The starting design was a 64-residue minibinder that laid two helices and the loop between them across the strands and neighboring loops of its target, an S-protein homolog from Phtheirospermum japonicum. All structures here were computed, and every verdict on binding came from calculation rather than experiment.

Target sequence: MCYTNTMLRSSLQFLIISTILLQATSLEENRFCITRKFNVRVVDNIQPPGSAPLTLHCRSGDTDKGTHTLTTGQEFRFDFCIGLKTLFFCNVEWTGKTAGFQVFNVKWKTENYCKQDTCYWEARSDGIYHSEESSSASVTKICNWG

Starting binder sequence: QFQLPFPEAEIIRERVRQAAGALMAEMMQGGRPTPAQYDLYRRLVDVELDGTDEEYVAADREAQ

Folding the sequences together gives this model.
Amino acid sequence: MCYTNTMLRSSLQFLIISTILLQATSLEENRFCITRKFNVRVVDNIQPPGSAPLTLHCRSGDTDKGTHTLTTGQEFRFDFCIGLKTLFFCNVEWTGKTAGFQVFNVKWKTENYCKQDTCYWEARSDGIYHSEESSSASVTKICNWG
Amino acid sequence: QFQLPFPEAEIIRERVRQAAGALMAEMMQGGRPTPAQYDLYRRLVDVELDGTDEEYVAADREAQ
């Protein structure tokens, strides 16, 4: 499910202040899981190279993956152990447009969304795309930019 | 088995979608979301995934 500017409008001003306080480093977490481990990839595939950067912020209720800036061909990845209520969601911004969407939900039939325990998402100039195959070769648009 | 008439169902579904989007935006603002914010967001997302009309009505009421 995607949310656009009209649903996500309110908070750009406050993000400027919060950015000063963030000390996120993009470290890849490597962990053992008692439950299944899943991996999320969010890829900037906005063409052509040299396009405006993509800003990405992902989190769950108890985990904040921080704010990241991507250019074409770059990606952000993270993994986690699933629990009974696991839900990760991301907000992306590009050229003043936004999109918000879930990138993992433990209640999904994960074989339909995340093959080989990887959930793949990519941004393009016309919207946000999802691939069950963990690649840009087989993608379906899930929403337009807002 | 409770079902809403078509016009009311679409209004309620759109309000639930808008409420979920607003909660996501709030949780993305700095600081840790409260358990109540996250739990409400989780319930709205669950309803959007496979909720009945009765569940939509309850979620809409809760989000007010």

On the binder's first helix, Arg17, Ala20 and Met24 gathered around target Tyr3, while Met24, Met27 and Met28 covered target Phe89. On the second helix, Tyr41, Arg42 and Val45 lay over target Leu87, and Asp46 formed a salt bridge with target Lys107. Each step mutated the running best, initially this design, and was judged against it.

The first step, p.Arg32Ile, replaced a binder loop residue that grazed target Arg59, Gly61 and Asp62. It was computed to be favorable and became the running best. Ile32 only brushed target Arg59, but the backbone of binder Gly31 gained a hydrogen bond to that arginine. Removing a positive charge from beside another may have let the loop settle.

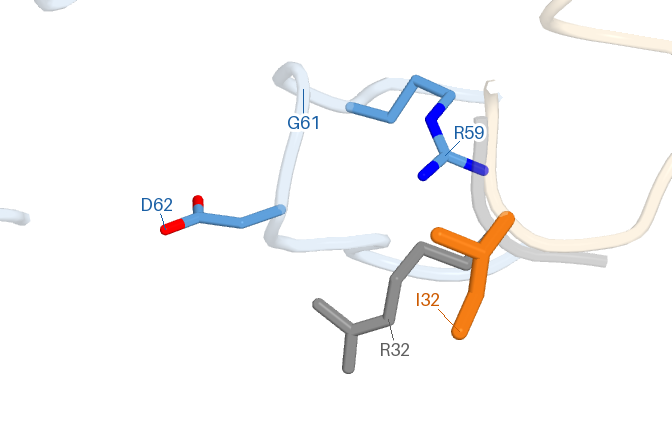
Close-up of p.Arg32Ile with target Arg59, Gly61 and Asp62, showing the old side chain in gray, the new one in orange and target residues in blue. In every panel, a dashed line is a polar contact in that particular model; the text goes by what most predictions agree on, which may be fewer bonds.

Next, p.Met24His and p.Met28Val were made together on the first helix. Met24 had touched target Tyr3, Phe89, Gly100 and Phe101, and Met28 had spanned target His57, Arg59 and Phe89 through Asn91. The pair was computed to be strongly unfavorable, with no reliable placement of the binder. A polar ring and a short branched side chain probably could not mold to this surface as methionines do, though their effects were not separated.

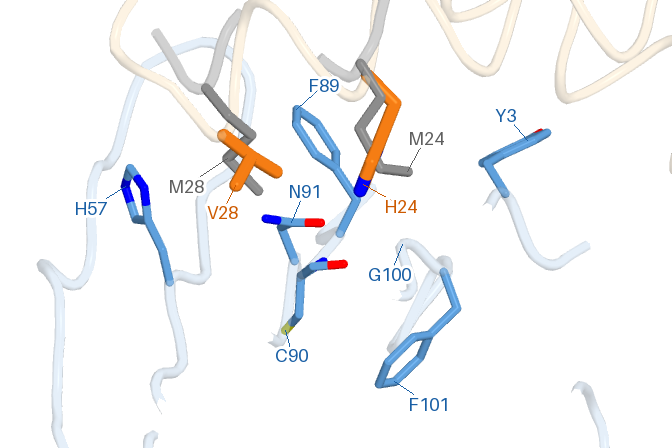
p.Met24His and p.Met28Val, overlaid on the earlier pose, with target Tyr3, His57, Phe89, Asn91 and Phe101.

The mutations p.Arg17Asn and p.Asp46Glu involved both helices. Arg17 had lain against target Met1 and Tyr3 and hydrogen-bonded to the backbone of target Cys2, while Asp46 paired with target Lys107. This step was computed to be highly unfavorable, and the binding mode became uncertain. Asparagine has less reach than arginine, and glutamate holds its charge farther out than aspartate, so either contact could have suffered.

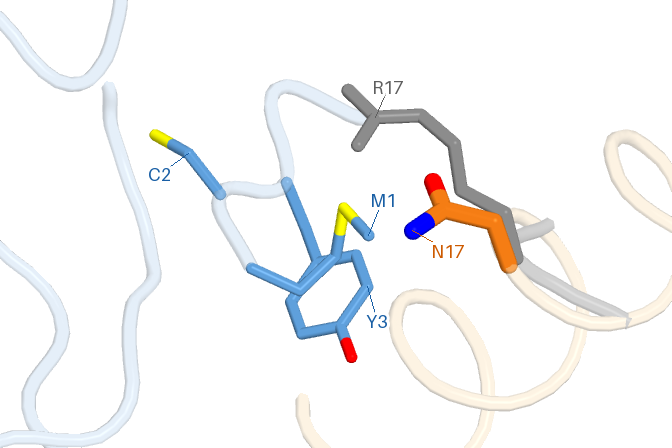
p.Arg17Asn, overlaid on the earlier pose, with target Met1, Cys2 and Tyr3.

On the first helix, p.Ala20Trp and p.Met27Tyr placed aromatic rings where alanine had met target Tyr3 and methionine had met target Phe89. Together they were computed to be very unfavorable. No dependable complex emerged, perhaps because one or both rings crowded a helix face that already lay close to the target.

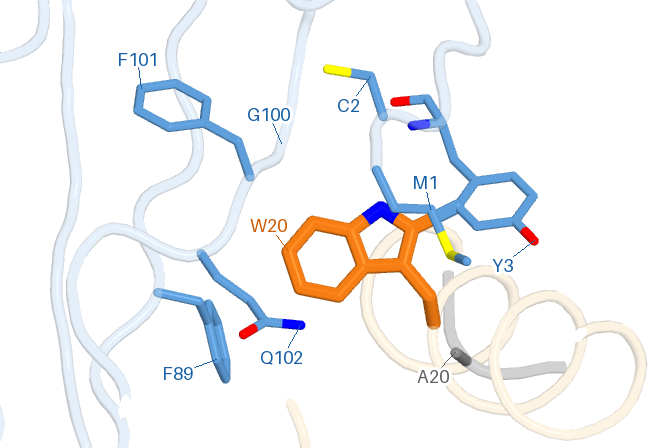
p.Ala20Trp with target Tyr3, Phe89, Gly100 and Phe101.

With p.Tyr41Phe, the second helix gave up a hydroxyl group. Tyr41 had rested on target Leu87 and Phe89 and hydrogen-bonded to target Gln102. The mutation was computed to be strongly unfavorable, leaving the binder's position unresolved. Since phenylalanine keeps the ring, the hydroxyl and its bond to the glutamine were probably important.

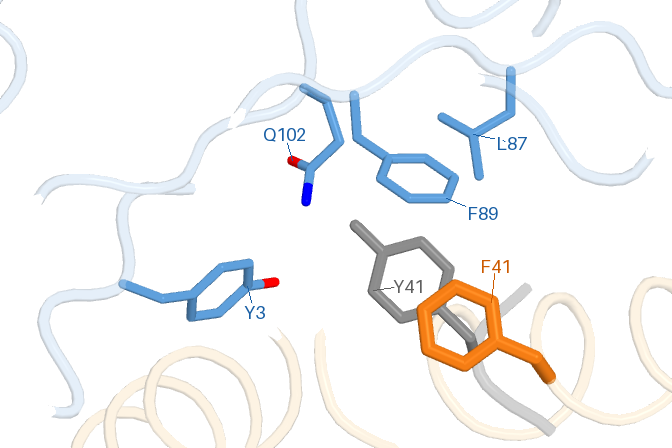
p.Tyr41Phe, overlaid on the earlier pose, with target Leu87, Phe89 and Gln102.

Another step combined p.Met28Glu with p.Pro33Leu. Met28 had covered the target strands around His57 and Phe89, and Pro33, in the loop, had leaned on target Arg59. The result was computed to be severely unfavorable, and no trustworthy arrangement was found. Although glutamate might pair with target Arg59, burying its charge beside the phenylalanine could be costly; losing proline may also have loosened the loop.

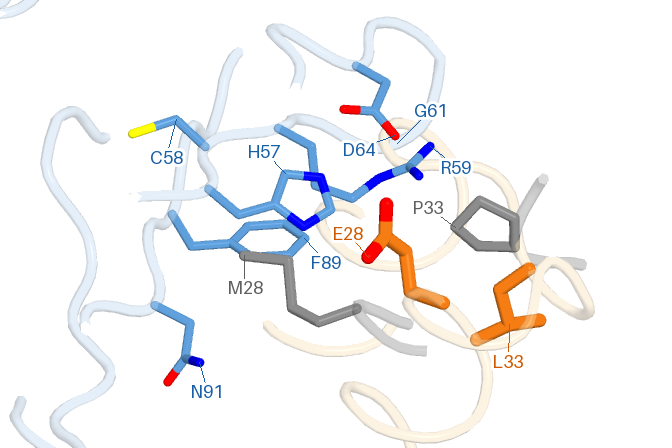
p.Met28Glu and p.Pro33Leu, overlaid on the earlier pose, with target His57, Arg59, Phe89 and Asn91.

The pair p.Ala20Pro and p.Val45Ile altered the first helix's contact with target Tyr3 and the second's with target Leu87 and Gln102. It was computed to be very unfavorable, with the docking left in doubt. Proline lacks the backbone hydrogen that a helix needs and was the likelier cause, but isoleucine's extra bulk could not be excluded.

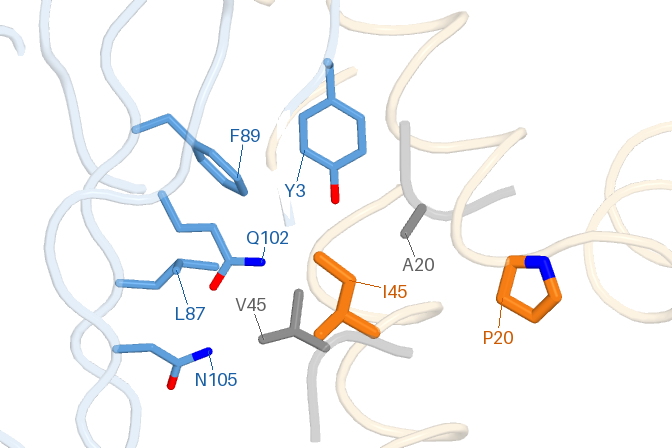
p.Val45Ile and p.Ala20Pro with target Tyr3, Leu87 and Gln102.

Then came p.Met24Arg and p.Arg42Trp. Met24 had sat among the target's aromatic residues, while Arg42, on the second helix, had touched target Leu87 and Lys107 and hydrogen-bonded to target Asn105. The step was computed to be highly unfavorable and gave no credible complex. It put a charge into a largely nonpolar site and a rigid ring in place of a flexible hydrogen-bond donor, either of which might have been enough.

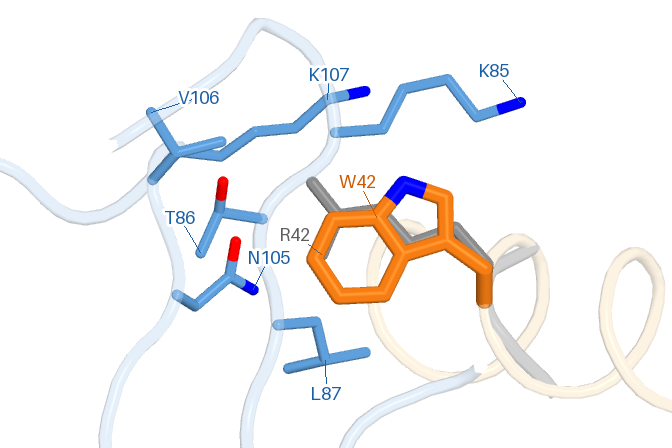
p.Arg42Trp, overlaid on the earlier pose, with target Leu87, Asn105 and Lys107.

Made alone, p.Arg42Asn removed the arginine that bonded to target Asn105, and with it a positive charge close to target Lys107. This was computed to be unfavorable by a wide margin. Asn42 merely skimmed target Lys85 and Leu87, and binder Tyr38 lost a hydrogen bond to the backbone of that lysine. Arginine's reach across the leucine to Asn105 apparently outweighed any repulsion between the charges.

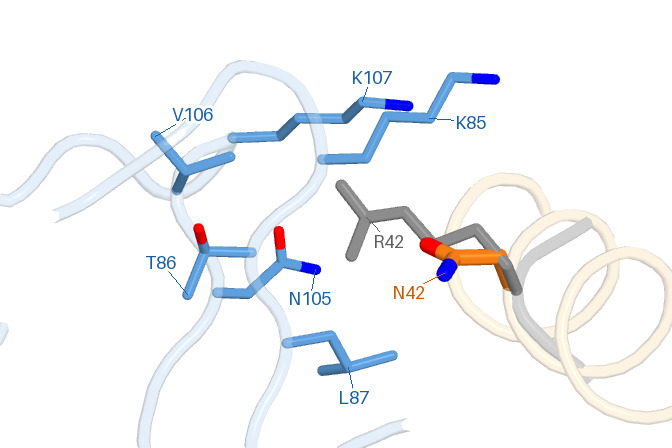
p.Arg42Asn with target Lys85, Leu87, Asn105 and Lys107.

The mutation p.Met24Tyr set a ring where methionine had fitted among target Tyr3, Phe89, Gly100 and Phe101. It was computed to be strongly unfavorable. Tyr24 reached target Leu8 and made hydrogen bonds to target Asn91 and the Cys90 backbone, but left Phe101. Binder Tyr41 also switched its hydrogen bond from target Gln102 to Tyr3. The new bonds seemed a poor exchange for the fit that methionine had allowed.

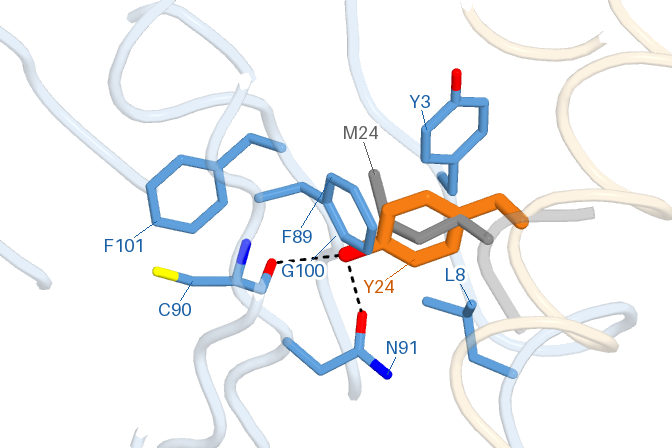
p.Met24Tyr with target Tyr3, Phe89, Cys90, Asn91 and Phe101.

In the following step, p.Met24Thr shortened that same first-helix side chain, and p.Asp46Trp replaced the salt-bridge partner of target Lys107. The combination was computed to be severely unfavorable, and the binder could not be placed with any certainty. Threonine probably underfilled the aromatic site and tryptophan could not balance the lysine's charge, though their shares in the loss were unknown.

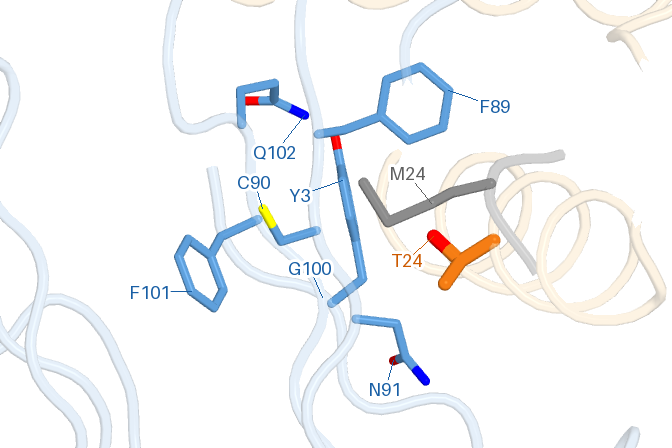
p.Met24Thr, overlaid on the earlier pose, with target Tyr3, Phe89, Gly100 and Phe101.

On the second helix, p.Asp39Ser changed a residue in only glancing contact with target Lys85. It was computed to be about neutral and was not carried forward. Ser39 made no persistent contact, and binder Tyr38 again lost its bond to the target Lys85 backbone. That bond therefore looked dispensable, and an unlikely explanation for the cost of p.Arg42Asn.

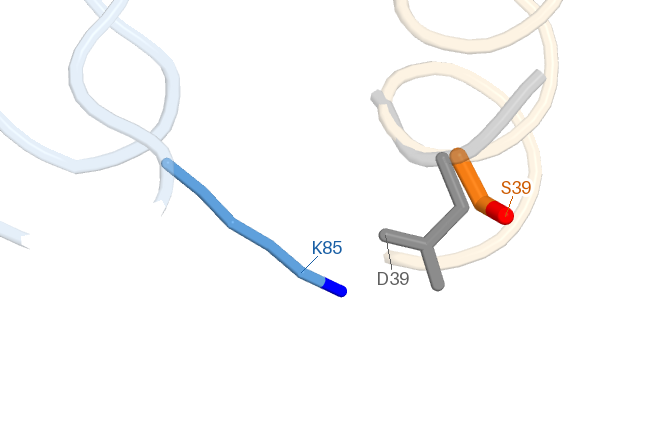
p.Asp39Ser with target Lys85.

The mutations p.Arg42Glu and p.Val45Tyr changed second-helix neighbors over target Leu87, which had also met target Asn105 and Gln102, respectively. They were computed to be very unfavorable, yielding no well-defined complex. Any attraction between glutamate and target Lys107 apparently failed to offset the loss of arginine's contacts, crowding by tyrosine, or both.

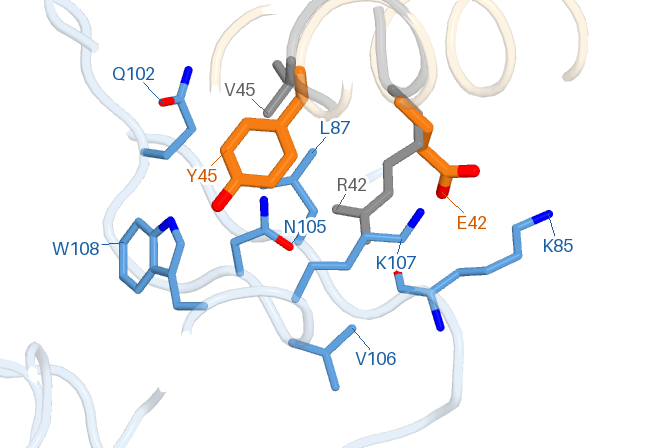
p.Arg42Glu and p.Val45Tyr, overlaid on the earlier pose, with target Leu87, Gln102, Asn105 and Lys107.

A separate step made p.Arg17Asn alone, where arginine had engaged target Met1, Cys2 and Tyr3. It was computed to be unfavorable. Asn17 kept the backbone hydrogen bond and the tyrosine contact but no longer covered Met1, and binder Met24 shifted from target Phe101 toward Asn91. Side-chain length thus seemed useful here. The larger loss in the earlier pair suggested that p.Asp46Glu had added a cost, at least in that combination.

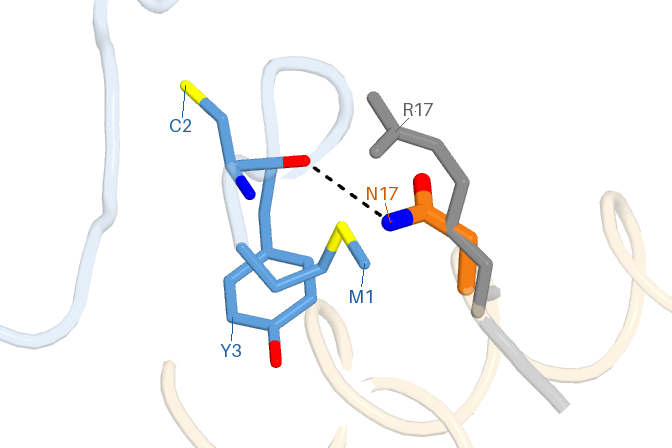
p.Arg17Asn with target Met1, Cys2 and Tyr3.

With p.Glu48Tyr, the second helix exchanged a residue that had touched target Met1 and hydrogen-bonded to target Tyr3. The change was computed to be highly unfavorable, and the predicted docking became unreliable. A bulky neutral ring may have been unable to stand in for a carboxylate beside the target's N-terminus.

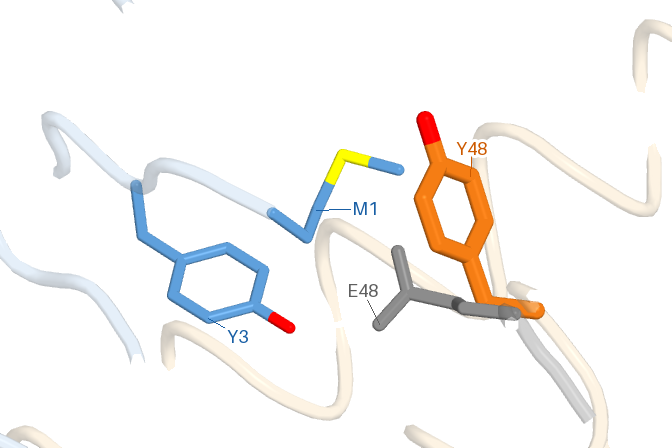
p.Glu48Tyr, overlaid on the earlier pose, with target Met1 and Tyr3.

Next, p.Gly21Asn was paired with p.Pro33Glu. Gly21, on the first helix, had scarcely reached target Tyr3, while Pro33 lay against target Arg59. This step was computed to be favorable, and both mutations joined Ile32 in the running best. Asn21 nestled against target Met1 and Tyr3 and hydrogen-bonded to the Cys2 backbone, whereas Glu33 made no lasting contact. Binder Ala25 took over from Ala20 against target Tyr3, and Ile32 settled onto target Arg59 and Gly61 as the Gly31 hydrogen bond disappeared. Both the new asparagine contacts and the rearranged loop could have helped, and neither mutation was tried alone.

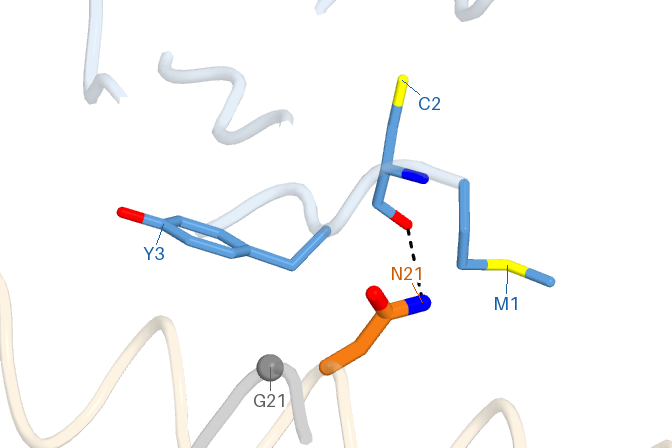
p.Gly21Asn with target Met1, Cys2 and Tyr3.

On that background, p.Tyr38His and p.Arg42Val altered the second helix, where Tyr38 touched target Gly61 and Phe89 and Arg42 still engaged target Leu87 and Asn105. The pair was computed to be strongly unfavorable, with no convincing bound structure. Valine could not supply arginine's reach or hydrogen bond, and histidine may have covered the phenylalanine less well, but neither effect was isolated.

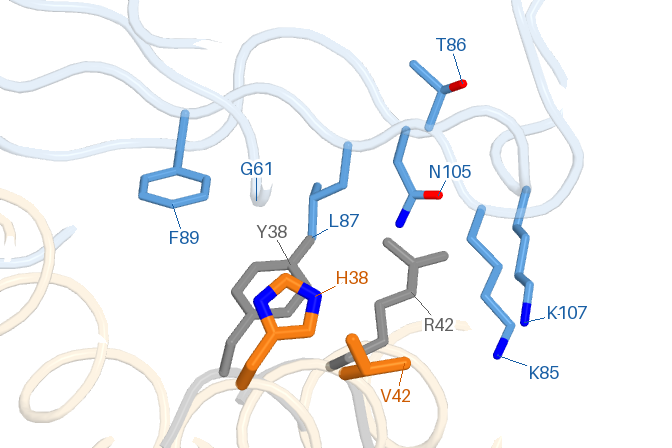
p.Tyr38His and p.Arg42Val, overlaid on the earlier pose, with target Gly61, Leu87, Phe89 and Asn105.

The mutation p.Tyr41Arg replaced the ring that lay on target Leu87 and Phe89 and bonded to target Gln102. It was computed to be severely unfavorable, and the binder's orientation was left unclear. Arginine can donate hydrogen bonds but brings a charge to a hydrophobic patch. Taken with p.Tyr41Phe, this suggested that the site needed both ring and hydroxyl.

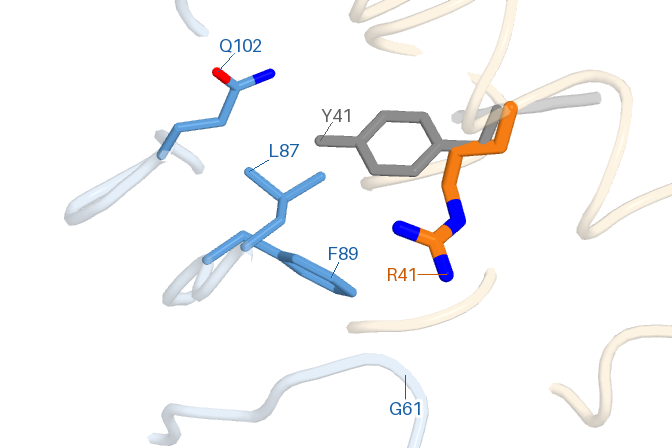
p.Tyr41Arg, overlaid on the earlier pose, with target Leu87, Phe89 and Gln102.

On the first helix, p.Ala25Asn enlarged a residue that sat against target Tyr3. The step was computed to be unfavorable. Asn25 hydrogen-bonded to target Asn91 instead, and binder Met28 gained contact with target Cys58 and Cys90, but binder Asn21 lost its hold on target Met1 and the Cys2 backbone. The new bond seemed to come at the expense of more useful contacts.

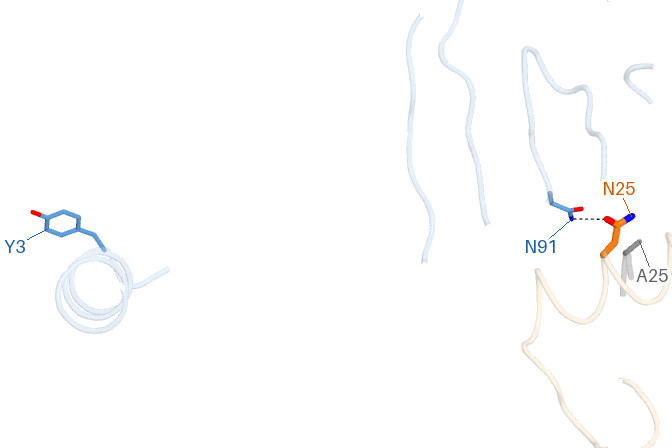
p.Ala25Asn with target Tyr3 and Asn91.

The best design overall carried p.Gly21Asn, p.Arg32Ile and p.Pro33Glu. It was predicted to bind better than the start, with a confidently modelled interface.

Final binder sequence: QFQLPFPEAEIIRERVRQAANALMAEMMQGGIETPAQYDLYRRLVDVELDGTDEEYVAADREAQ

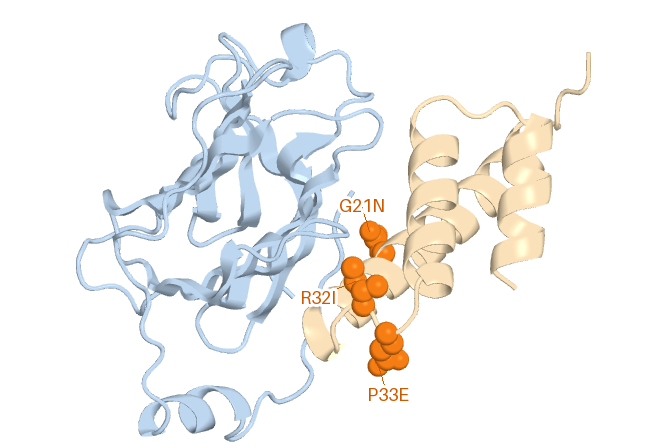
The whole final complex, with the target in pale blue, the binder in pale orange and side chains that differ from the start as orange spheres.

For this target, the predictions favored flexible nonpolar side chains over its Phe89 and neighboring residues, supplied by binder Met24, Met27 and Met28, with the most direct evidence at position 24. Over target Leu87, they favored Tyr41 bonding to target Gln102 and the long Arg42 reaching target Asn105. Compact Val45 and the salt bridge from Asp46 to target Lys107 also appeared worth keeping, although both were changed only in pairs.

At the target's N-terminus, the preferred binder had a long Arg17, a small Ala25 and a backbone-bonding Asn21, the last gained together with Glu33. It also kept Glu48, although that residue was no longer among the main contacts. Beside target Arg59, uncharged Ile32 was preferred to arginine, while peripheral position 39 tolerated serine. The predictions argued against added bulk or charge in the hydrophobic center, proline within a helix, shorter side chains at positions 17 and 42, and new hydrogen bonds that displaced established contacts.